Shaping a minibinder against a Burkholderia bacteriophage protein

The target is a bacteriophage protein from Burkholderia, or possibly one domain of it. Its site combines strand residues, neighboring loops and one face of a helix.

Target sequence: MEEKLWTVARFPSGDWTYGGKKTDPAYSECEIYQISAVTPKDAIKKAQAQRKKDIKRAKANQTESAENAESR

Starting 79-residue minibinder: SSEEEEDDGEFDGGVPPAAIKEMDDVVREKGIKTKEEMKKELKKILKKYLKKVADNEEAKKGLRKIFNRMVRRRFGKQQ

Co-folded model of the target and the binder:
């Protein structure tokens, strides 16, 4: 089995899909992920995990910056 | 092995992005006030794309799943 590069998209309503081109006009409002995975289902799971990590990191950075300014 | 199949630029194994966009637009529309009204609008989109992907059972299953999920997300099933 070999991995393929999947285009994974998350719509504003919270639904996920895969396939097509990242430049598809239907994806214009979507969060786009390019995920290497064996199956598209796995690609969606990886993209969901990546999104959660990105949100967590963004929140941590905001909090850390505010706390550092206060501590110093 | 066979040459790649291309059917008007559609993809295999997934729901067409255009279908999801149309449904997403309906779900986010504030003028729809009842579950029945939303189902009516989403069914128009569903029927159009089910015909378009008639030979792709996976896409048809995905379209139906998305339809049900969007109705439940907007109006809730509470059960």
């Amino acid at each position: 089995m070999e991995e393929k590069l999947w285009t994974v998209a998350r719509f504003p309503s919270g639904d996920w899909t895969y396939g097509g081109k990242k430049t598809d006009p239907a994806y214009s409002e979507c969060e786009i992920y390019q995920i290497s995975a064996v199956t598209p289902k796995d690609a969606i799971k990886k993209a969901q995990a990546q999104r959660k990590k990105d949100i967590k990191r963004a929140k941590a950075n905001q909090t850390e910056s505010a706390e550092n300014a206060e501590s110093r | 092995s066979s040459e790649e199949e291309e059917d008007d630029g559609e993809f295999d194994g997934g729901v067409p992005p255009a279908a999801i966009k149309e449904m997403d637009d309906v779900v986010r529309e504030k003028g729809i006030k009842t579950k029945e009204e939303m189902k009516k609008e989403l069914k128009k989109i569903l029927k159009k794309y089910l015909k378009k992907v008639a030979d792709n059972e996976e896409a048809k299953k995905g379209l139906r799943k998305i339809f049900n999920r969007m109705v439940r997300r907007r109006f809730g099933k509470q059960q």

All structures and outcomes here are computed rather than measured, so read each binding effect as a prediction. Every mutant is made from, and compared with, the best design so far, called the parent.

True or false: p.Phe11Tyr + p.Ile20Lys + p.Arg28Gln + p.Arg73Trp strengthens binding? Binder Phe11 rests on target Gly19 and Gly20, and Ile20 on target Phe11 and Thr17. Binder Arg28 touches target Pro12 and pairs with Glu29, while Arg73 hydrogen-bonds to target Ser13.

Prediction: False; modeled binding gets weaker, and the parent stays. No reliable pose emerges. Placing a charge against an aromatic ring and removing a salt bridge could both hurt, but no single substitution can be blamed.

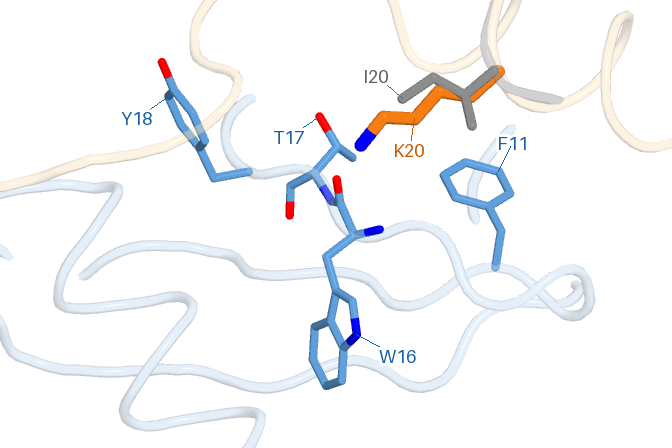
Binder p.Ile20Lys is laid onto the parent's pose, with the old side chain gray, the new one orange, and target Phe11, Trp16, Thr17 and Tyr18 blue. The close-ups each come from a single predicted structure, whose polar contacts are dashed; the text goes by what most predictions agree on, which may be fewer bonds.

What would you expect p.Phe11Thr + p.Gly14Trp + p.Val15Asn + p.Pro17Leu to do to binding? Binder Phe11 lies against target Gly19 and Gly20, binder Gly14 and Val15 graze target Tyr18 and Thr17 respectively, and Pro17 in helix 2 sits on target Tyr27.

Prediction: Probably weaken it, so the parent is kept. The mutant's placement is uncertain. Changing glycine and proline together may reshape the loop and its entry into the helix.

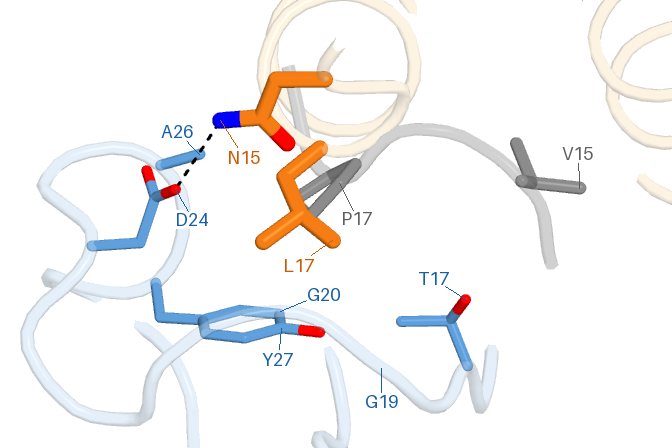
Binder p.Pro17Leu and p.Val15Asn appear with target residues including Thr17, Ala26 and Tyr27.

Should p.Glu36Arg be a priority when choosing binders to make? Binder Glu36, in helix 3, has no lasting contact with the target.

Prediction: No particular reason; computed binding is about the same, and the parent stays. Arginine makes no steady contact either, which probably explains why reversing the charge matters so little.

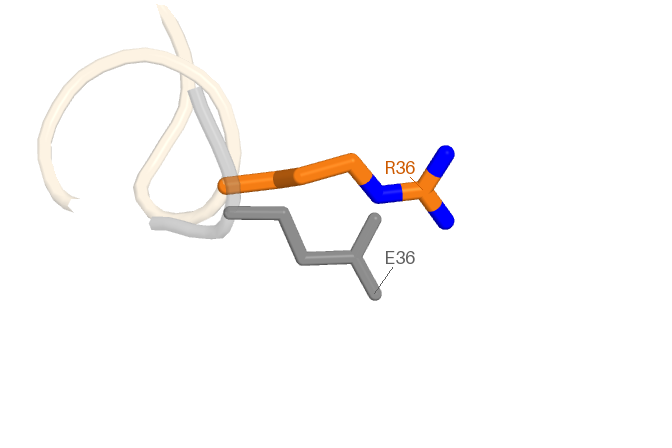
Binder p.Glu36Arg is shown with no target residue near enough to draw.

Does p.Ser2Asn + p.Asp12Asn + p.Lys39Arg + p.Ile66Leu reduce the binder's hold on the target? Binder Ser2 and Lys39 make no steady contact, loop residue Asp12 brushes target Tyr18, and Ile66 in helix 4 brushes target Asp15.

Prediction: No, the modeled hold becomes firmer, and this mutant becomes the parent. The pose shifts, and binder Asn12 hydrogen-bonds to the backbone of target Trp16 through both its backbone and its side chain. Binder Leu66 still only grazes the target, and the other two stay uninvolved. Pairing with the target strand is the likeliest benefit, although Asn12 is not introduced alone.

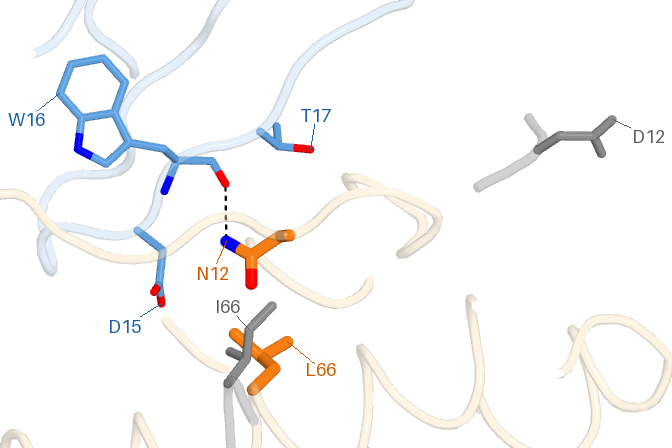
Binder p.Asp12Asn and p.Ile66Leu appear with target Asp15, Trp16 and Thr17, the old binder laid onto the new pose.

Does p.Asn12Tyr + p.Pro17Phe + p.Ile20Trp + p.Met70Asn weaken binding? Binder Asn12 bonds to target Trp16, Pro17 meets target Tyr27, Ile20 meets target Phe11 and Thr17, and Met70 skims target Ser13 and Asp15.

Prediction: Yes, predicted binding falls sharply, and the parent stands. The mutant has no dependable pose. Three bulky aromatics may crowd the interface, and tyrosine lacks the amide that bonds to the target strand.

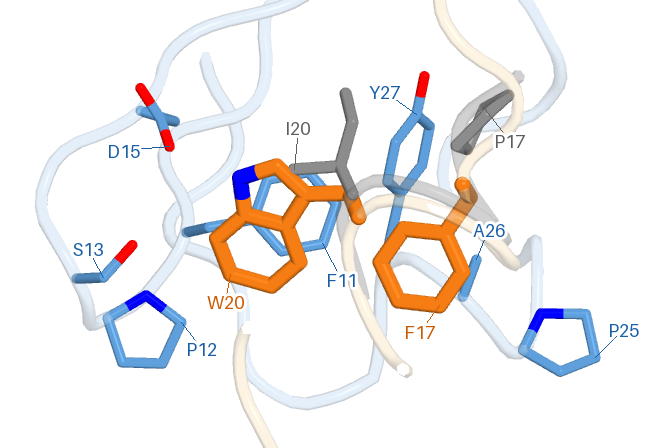
Binder p.Pro17Phe and p.Ile20Trp are laid onto the parent's pose near target Phe11, Pro25, Ala26 and Tyr27.

Does p.Asp8Arg + p.Val15Met + p.Arg28Lys + p.Arg73Asn improve binding? The backbone of binder Asp8 bonds to target Gln48, Val15 grazes target Thr17, and Arg28 meets target Pro12 and Glu29. Binder Arg73 now lies against target Ser13 and Gly14, bonding to the serine and forming a salt bridge with target Asp15.

Prediction: No, it makes computed binding much worse, and the parent is retained. No pose can be trusted. Asparagine is too short and uncharged to do the work of Arg73, which may explain part of the loss.

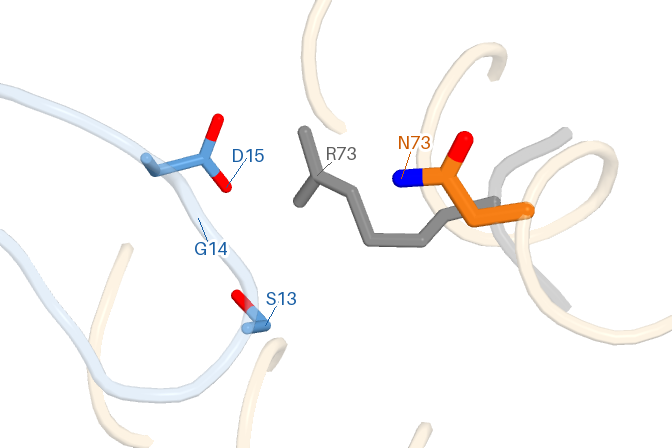
Binder p.Arg73Asn is laid onto the parent's pose beside target Ser13, Gly14 and Asp15.

True or false: p.Lys21Ile strengthens binding? Binder Lys21, in helix 2, leans on target Ala26.

Prediction: False; binding is expected to weaken, so lysine stays. Without a reliable pose, contacts cannot explain the result. A branched, nonpolar side chain may suit this spot less well than flexible lysine.

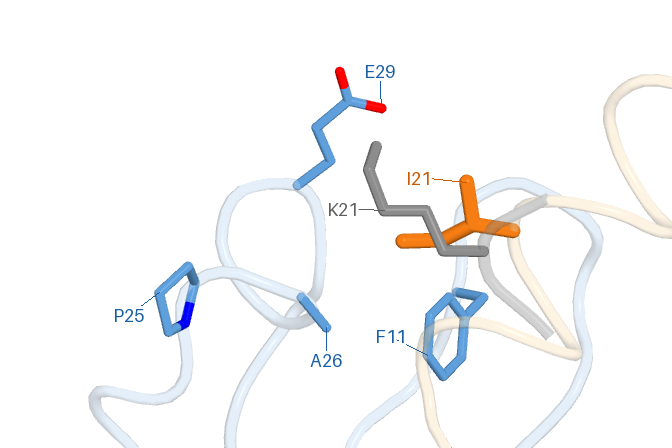
Binder p.Lys21Ile appears with target Phe11, Pro25, Ala26 and Glu29.

What, if anything, would you expect from p.Glu10Asp + p.Ile20Phe + p.Asp24Gln + p.Arg28His? Binder Glu10 pairs backbones with target Trp16. Along helix 2, Ile20 touches target Phe11 and Thr17, Asp24 touches target Phe11 and hydrogen-bonds to Ser13, and Arg28 meets target Pro12 and Glu29.

Prediction: Probably much weaker binding, so the parent is unchanged. The mutant cannot be placed with confidence. Altering three successive turns of one helix face plausibly disrupts packing and polar bonds together.

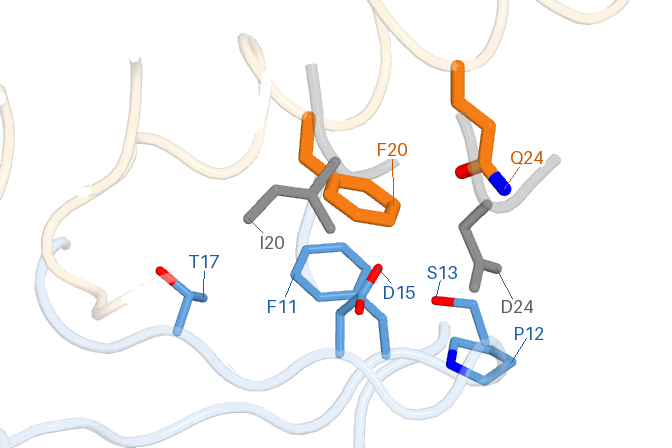
Binder p.Ile20Phe and p.Asp24Gln appear with target Phe11, Pro12, Ser13, Asp15 and Thr17.

Should p.Arg73Asp be prioritized? From helix 4, binder Arg73 reaches target Ser13 and Gly14 and pairs its charge with target Asp15.

Prediction: No, deprioritize it; modeled binding falls, and arginine stays. The pose is unresolved, but aspartate likely replaces the attraction to target Asp15 with repulsion. All three replacements tried here remove the positive charge, and this one isolates the position.

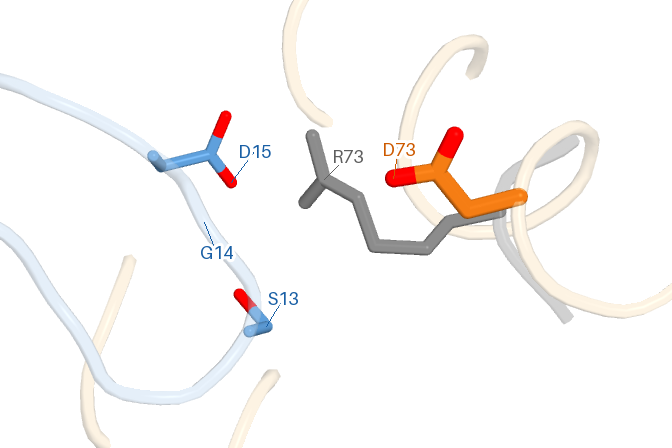
Binder p.Arg73Asp is laid onto the parent's pose next to target Ser13, Gly14 and Asp15.

Does p.Glu10Gly + p.Phe11Ile + p.Gly13Leu + p.Lys43Arg loosen the binder's hold? Binder Glu10 bonds to the backbone of target Trp16, and binder Phe11 now rests on target Tyr18, Lys41 and Ile44. Binder Gly13 just reaches target Tyr18, while Lys43 has no steady partner.

Prediction: No, the predicted hold becomes firmer, and all four substitutions enter the parent. Binder Gly10 keeps the backbone bond, which needs no side chain. Ile11 contacts target Ile44, Leu13 covers target Tyr18, and Asn12 gains a backbone hydrogen bond to target Thr17; Arg43 stays uninvolved. Two aliphatic side chains may fit this surface better than one ring, though their individual effects are unknown.

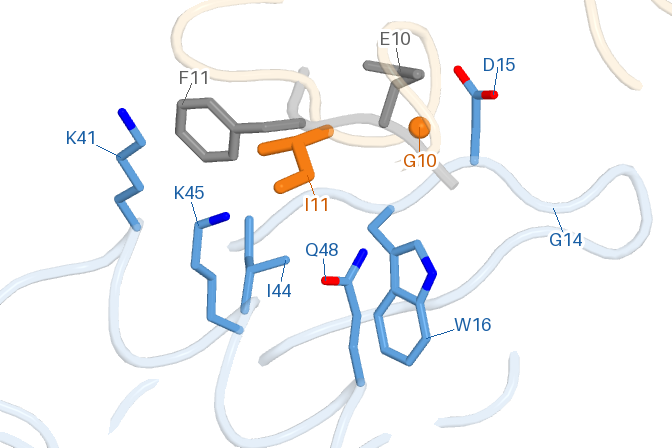
Binder p.Phe11Ile and p.Glu10Gly appear with target residues including Trp16, Lys41, Ile44 and Lys45.

Does p.Asp24His weaken binding? Binder Asp24 touches target Phe11 and bonds to the backbone and side chain of target Ser13, but sits near the like charge of target Glu29.

Prediction: Yes, in the model it does, and aspartate is kept. Histidine lies against target Pro12 and Ser13 without those bonds. Binder Arg28 also loses its packing with target Pro12, Met70 its packing with target Asp15, and Arg73 a hydrogen bond to target Ser13. Aspartate's bonds seem to outweigh any nearby repulsion.

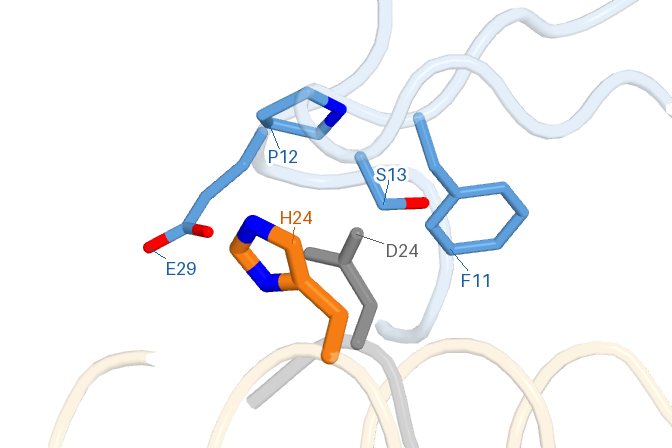
Binder p.Asp24His appears with target Phe11, Pro12, Ser13 and Glu29.

Does p.Gly9Leu improve binding? Binder Gly9, at the end of helix 1, makes no consistent target contact.

Prediction: Yes, computed binding improves greatly, and Leu9 joins the parent. Its backbone hydrogen-bonds to target Gln48. Binder Glu6 gains packing and a salt bridge with target Lys41, and Ile11 reaches target Lys45, although Arg73 loses a hydrogen bond to target Ser13. Leucine favors a helix more than glycine does, so it may help by steadying this segment and positioning its neighbors.

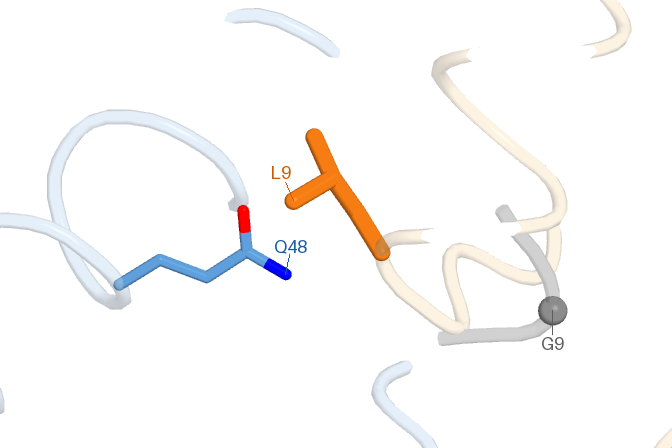
Binder p.Gly9Leu appears with target Gln48, the old binder laid onto the new pose.

True or false: p.Asn12Arg strengthens binding? Binder Asn12 pairs backbones with target Trp16, while its side chain bonds to that same backbone and to target Asp15.

Prediction: False; predicted binding gets much weaker, and asparagine stays. Arginine keeps the backbone pairing and forms a salt bridge with target Asp15, but the amide's hydrogen bonds disappear. Binder Asp24 also shifts its packing from target Phe11 to Ser13. A new charge pair apparently cannot replace a short amide fitted to the strand.

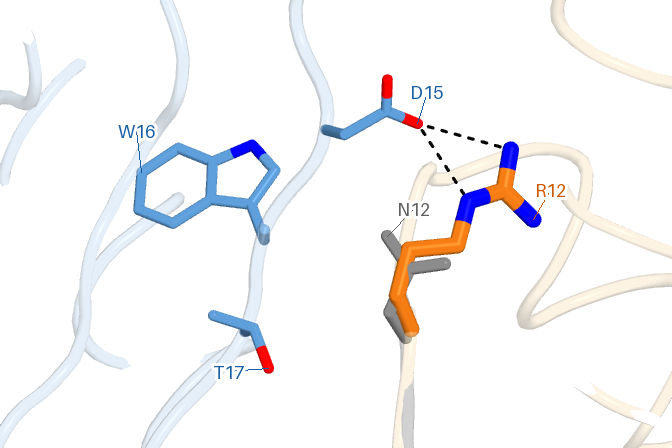
Binder p.Asn12Arg appears with target Asp15, Trp16 and Thr17.

What would you expect p.Glu6Asp to do to binding? Binder Glu6, in helix 1, lies against target Lys41 and forms a salt bridge with it.

Prediction: Probably strengthen it, and Asp6 is carried forward. Aspartate makes the same contacts, so they do not explain the gain. Its shorter chain may give up less freedom on pairing.

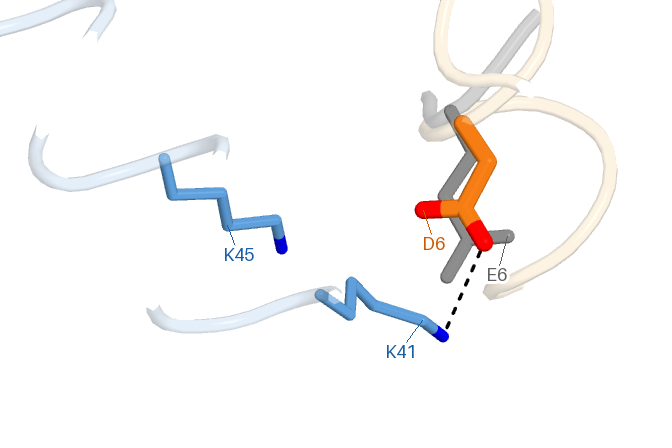
Binder p.Glu6Asp appears with target Lys41 and Lys45.

Does p.Asn2Tyr + p.Glu5Val + p.Leu13Phe + p.Arg28Asn deserve priority? Binder Asn2 and Glu5 skim target Lys41 and Lys45 respectively. Binder Leu13 rests on target Tyr18 and Lys41, and Arg28 touches target Pro12 and pairs with Glu29.

Prediction: No; modeled binding falls steeply, and the parent stands. Binder Phe13 keeps leucine's partners, but Asn28 loses the salt bridge, and Tyr2 and Val5 make no steady contact. Packing is also lost between Asp6 and target Lys41 and between Ile11 and target Lys45, while Met70 moves from target Asp15 to Ser13. The missing bridge is one plausible cause among several.

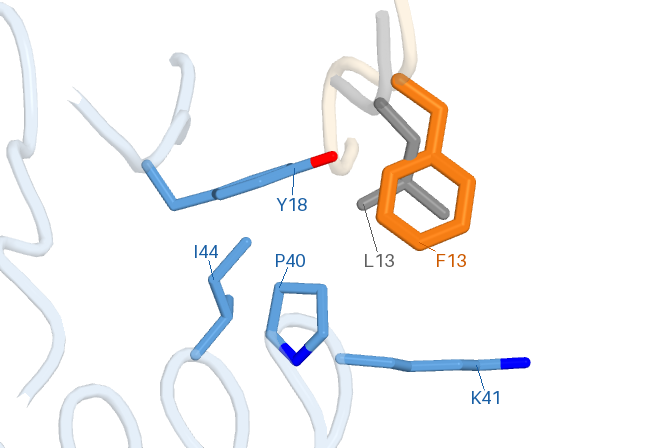
Binder p.Leu13Phe appears with target Tyr18, Pro40, Lys41 and Ile44.

Does p.Gly14Tyr reduce how well the binder holds on? Binder Gly14, in the loop, makes only glancing contact with target Tyr18.

Prediction: Yes, the computed hold is greatly reduced, and glycine stays. No convincing pose is found. The loop may need a backbone turn that glycine adopts easily, or lack room for a ring; either would fit the earlier mutant carrying tryptophan here.

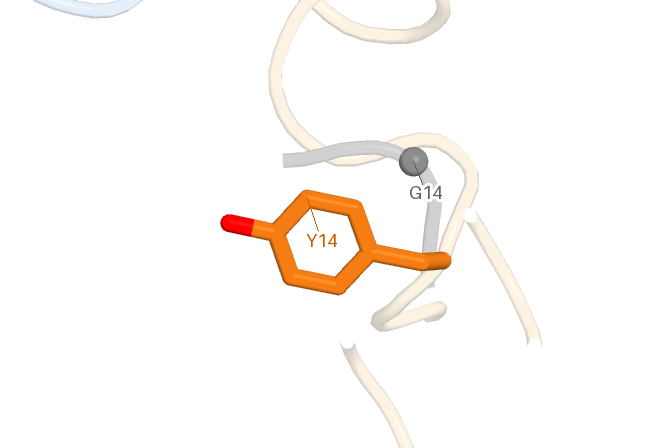
Binder p.Gly14Tyr is laid onto the parent's pose, with no target residue close enough to draw.

Does p.Lys61Arg weaken binding? Binder Lys61, in helix 4, has no regular target partner.

Prediction: No, modeled binding looks unaffected, and the parent is kept. Arginine preserves the charge and likewise finds no partner, so the interface probably does not notice it.

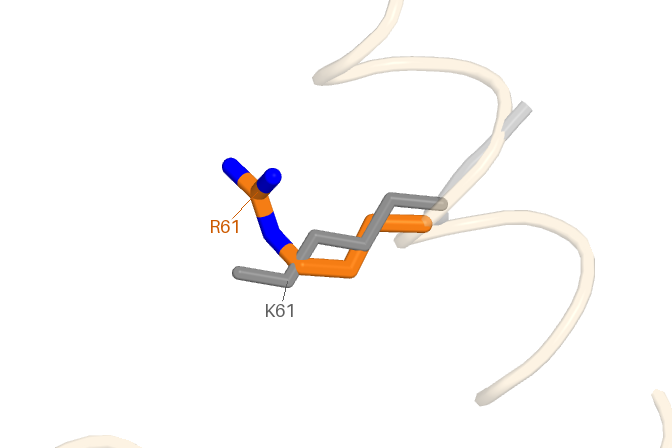
Binder p.Lys61Arg is shown with no target residue within drawing range.

The best design is the last parent, carrying p.Ser2Asn + p.Glu6Asp + p.Gly9Leu + p.Glu10Gly + p.Phe11Ile + p.Asp12Asn + p.Gly13Leu + p.Lys39Arg + p.Lys43Arg + p.Ile66Leu. It is predicted to bind far better than the starting design, with a confidently modeled interface.

Final sequence: SNEEEDDDLGINLGVPPAAIKEMDDVVREKGIKTKEEMRKELRKILKKYLKKVADNEEAKKGLRKLFNRMVRRRFGKQQ

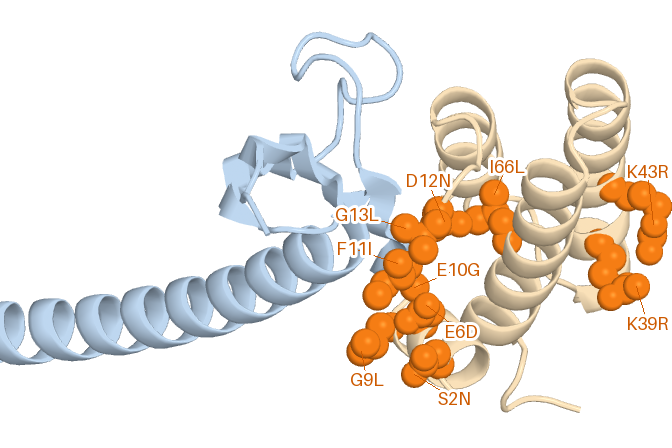
The final complex shows the target in pale blue and the binder in pale orange, with side chains that differ from the start as orange spheres.

The predictions favor a binder loop that pairs with the backbone of target Trp16 through positions 10 and 12. Glycine suffices at 10, while 12 does best with asparagine, whose amide adds its own hydrogen bonds. Around them, the favored design sets aliphatic Ile11 against target Ile44 and Lys45, sets Leu13 against target Tyr18 and Lys41, and keeps glycine at 14. In helix 1, single substitutions support leucine at 9 and a short acid at 6, facing target Lys41.

The predictions also favor keeping the original face of helix 2: compact, nonpolar Pro17 and Ile20 against target Tyr27 and Phe11, Lys21 beside target Ala26, Asp24 bonded to target Ser13, and Arg28 paired with target Glu29. The evidence for positions 17, 20 and 28 comes only from combined substitutions. In helix 4, binder Arg73 and the untested Arg69 supply positive charge to target Asp15.

The modeled results argue against an aromatic ring at binder position 14, an acid at 73, isoleucine at 21, and trading the short hydrogen-bonding side chains at 12 and 24 for larger ones. Substitutions away from the interface, as at 36 and 61, are expected to change little.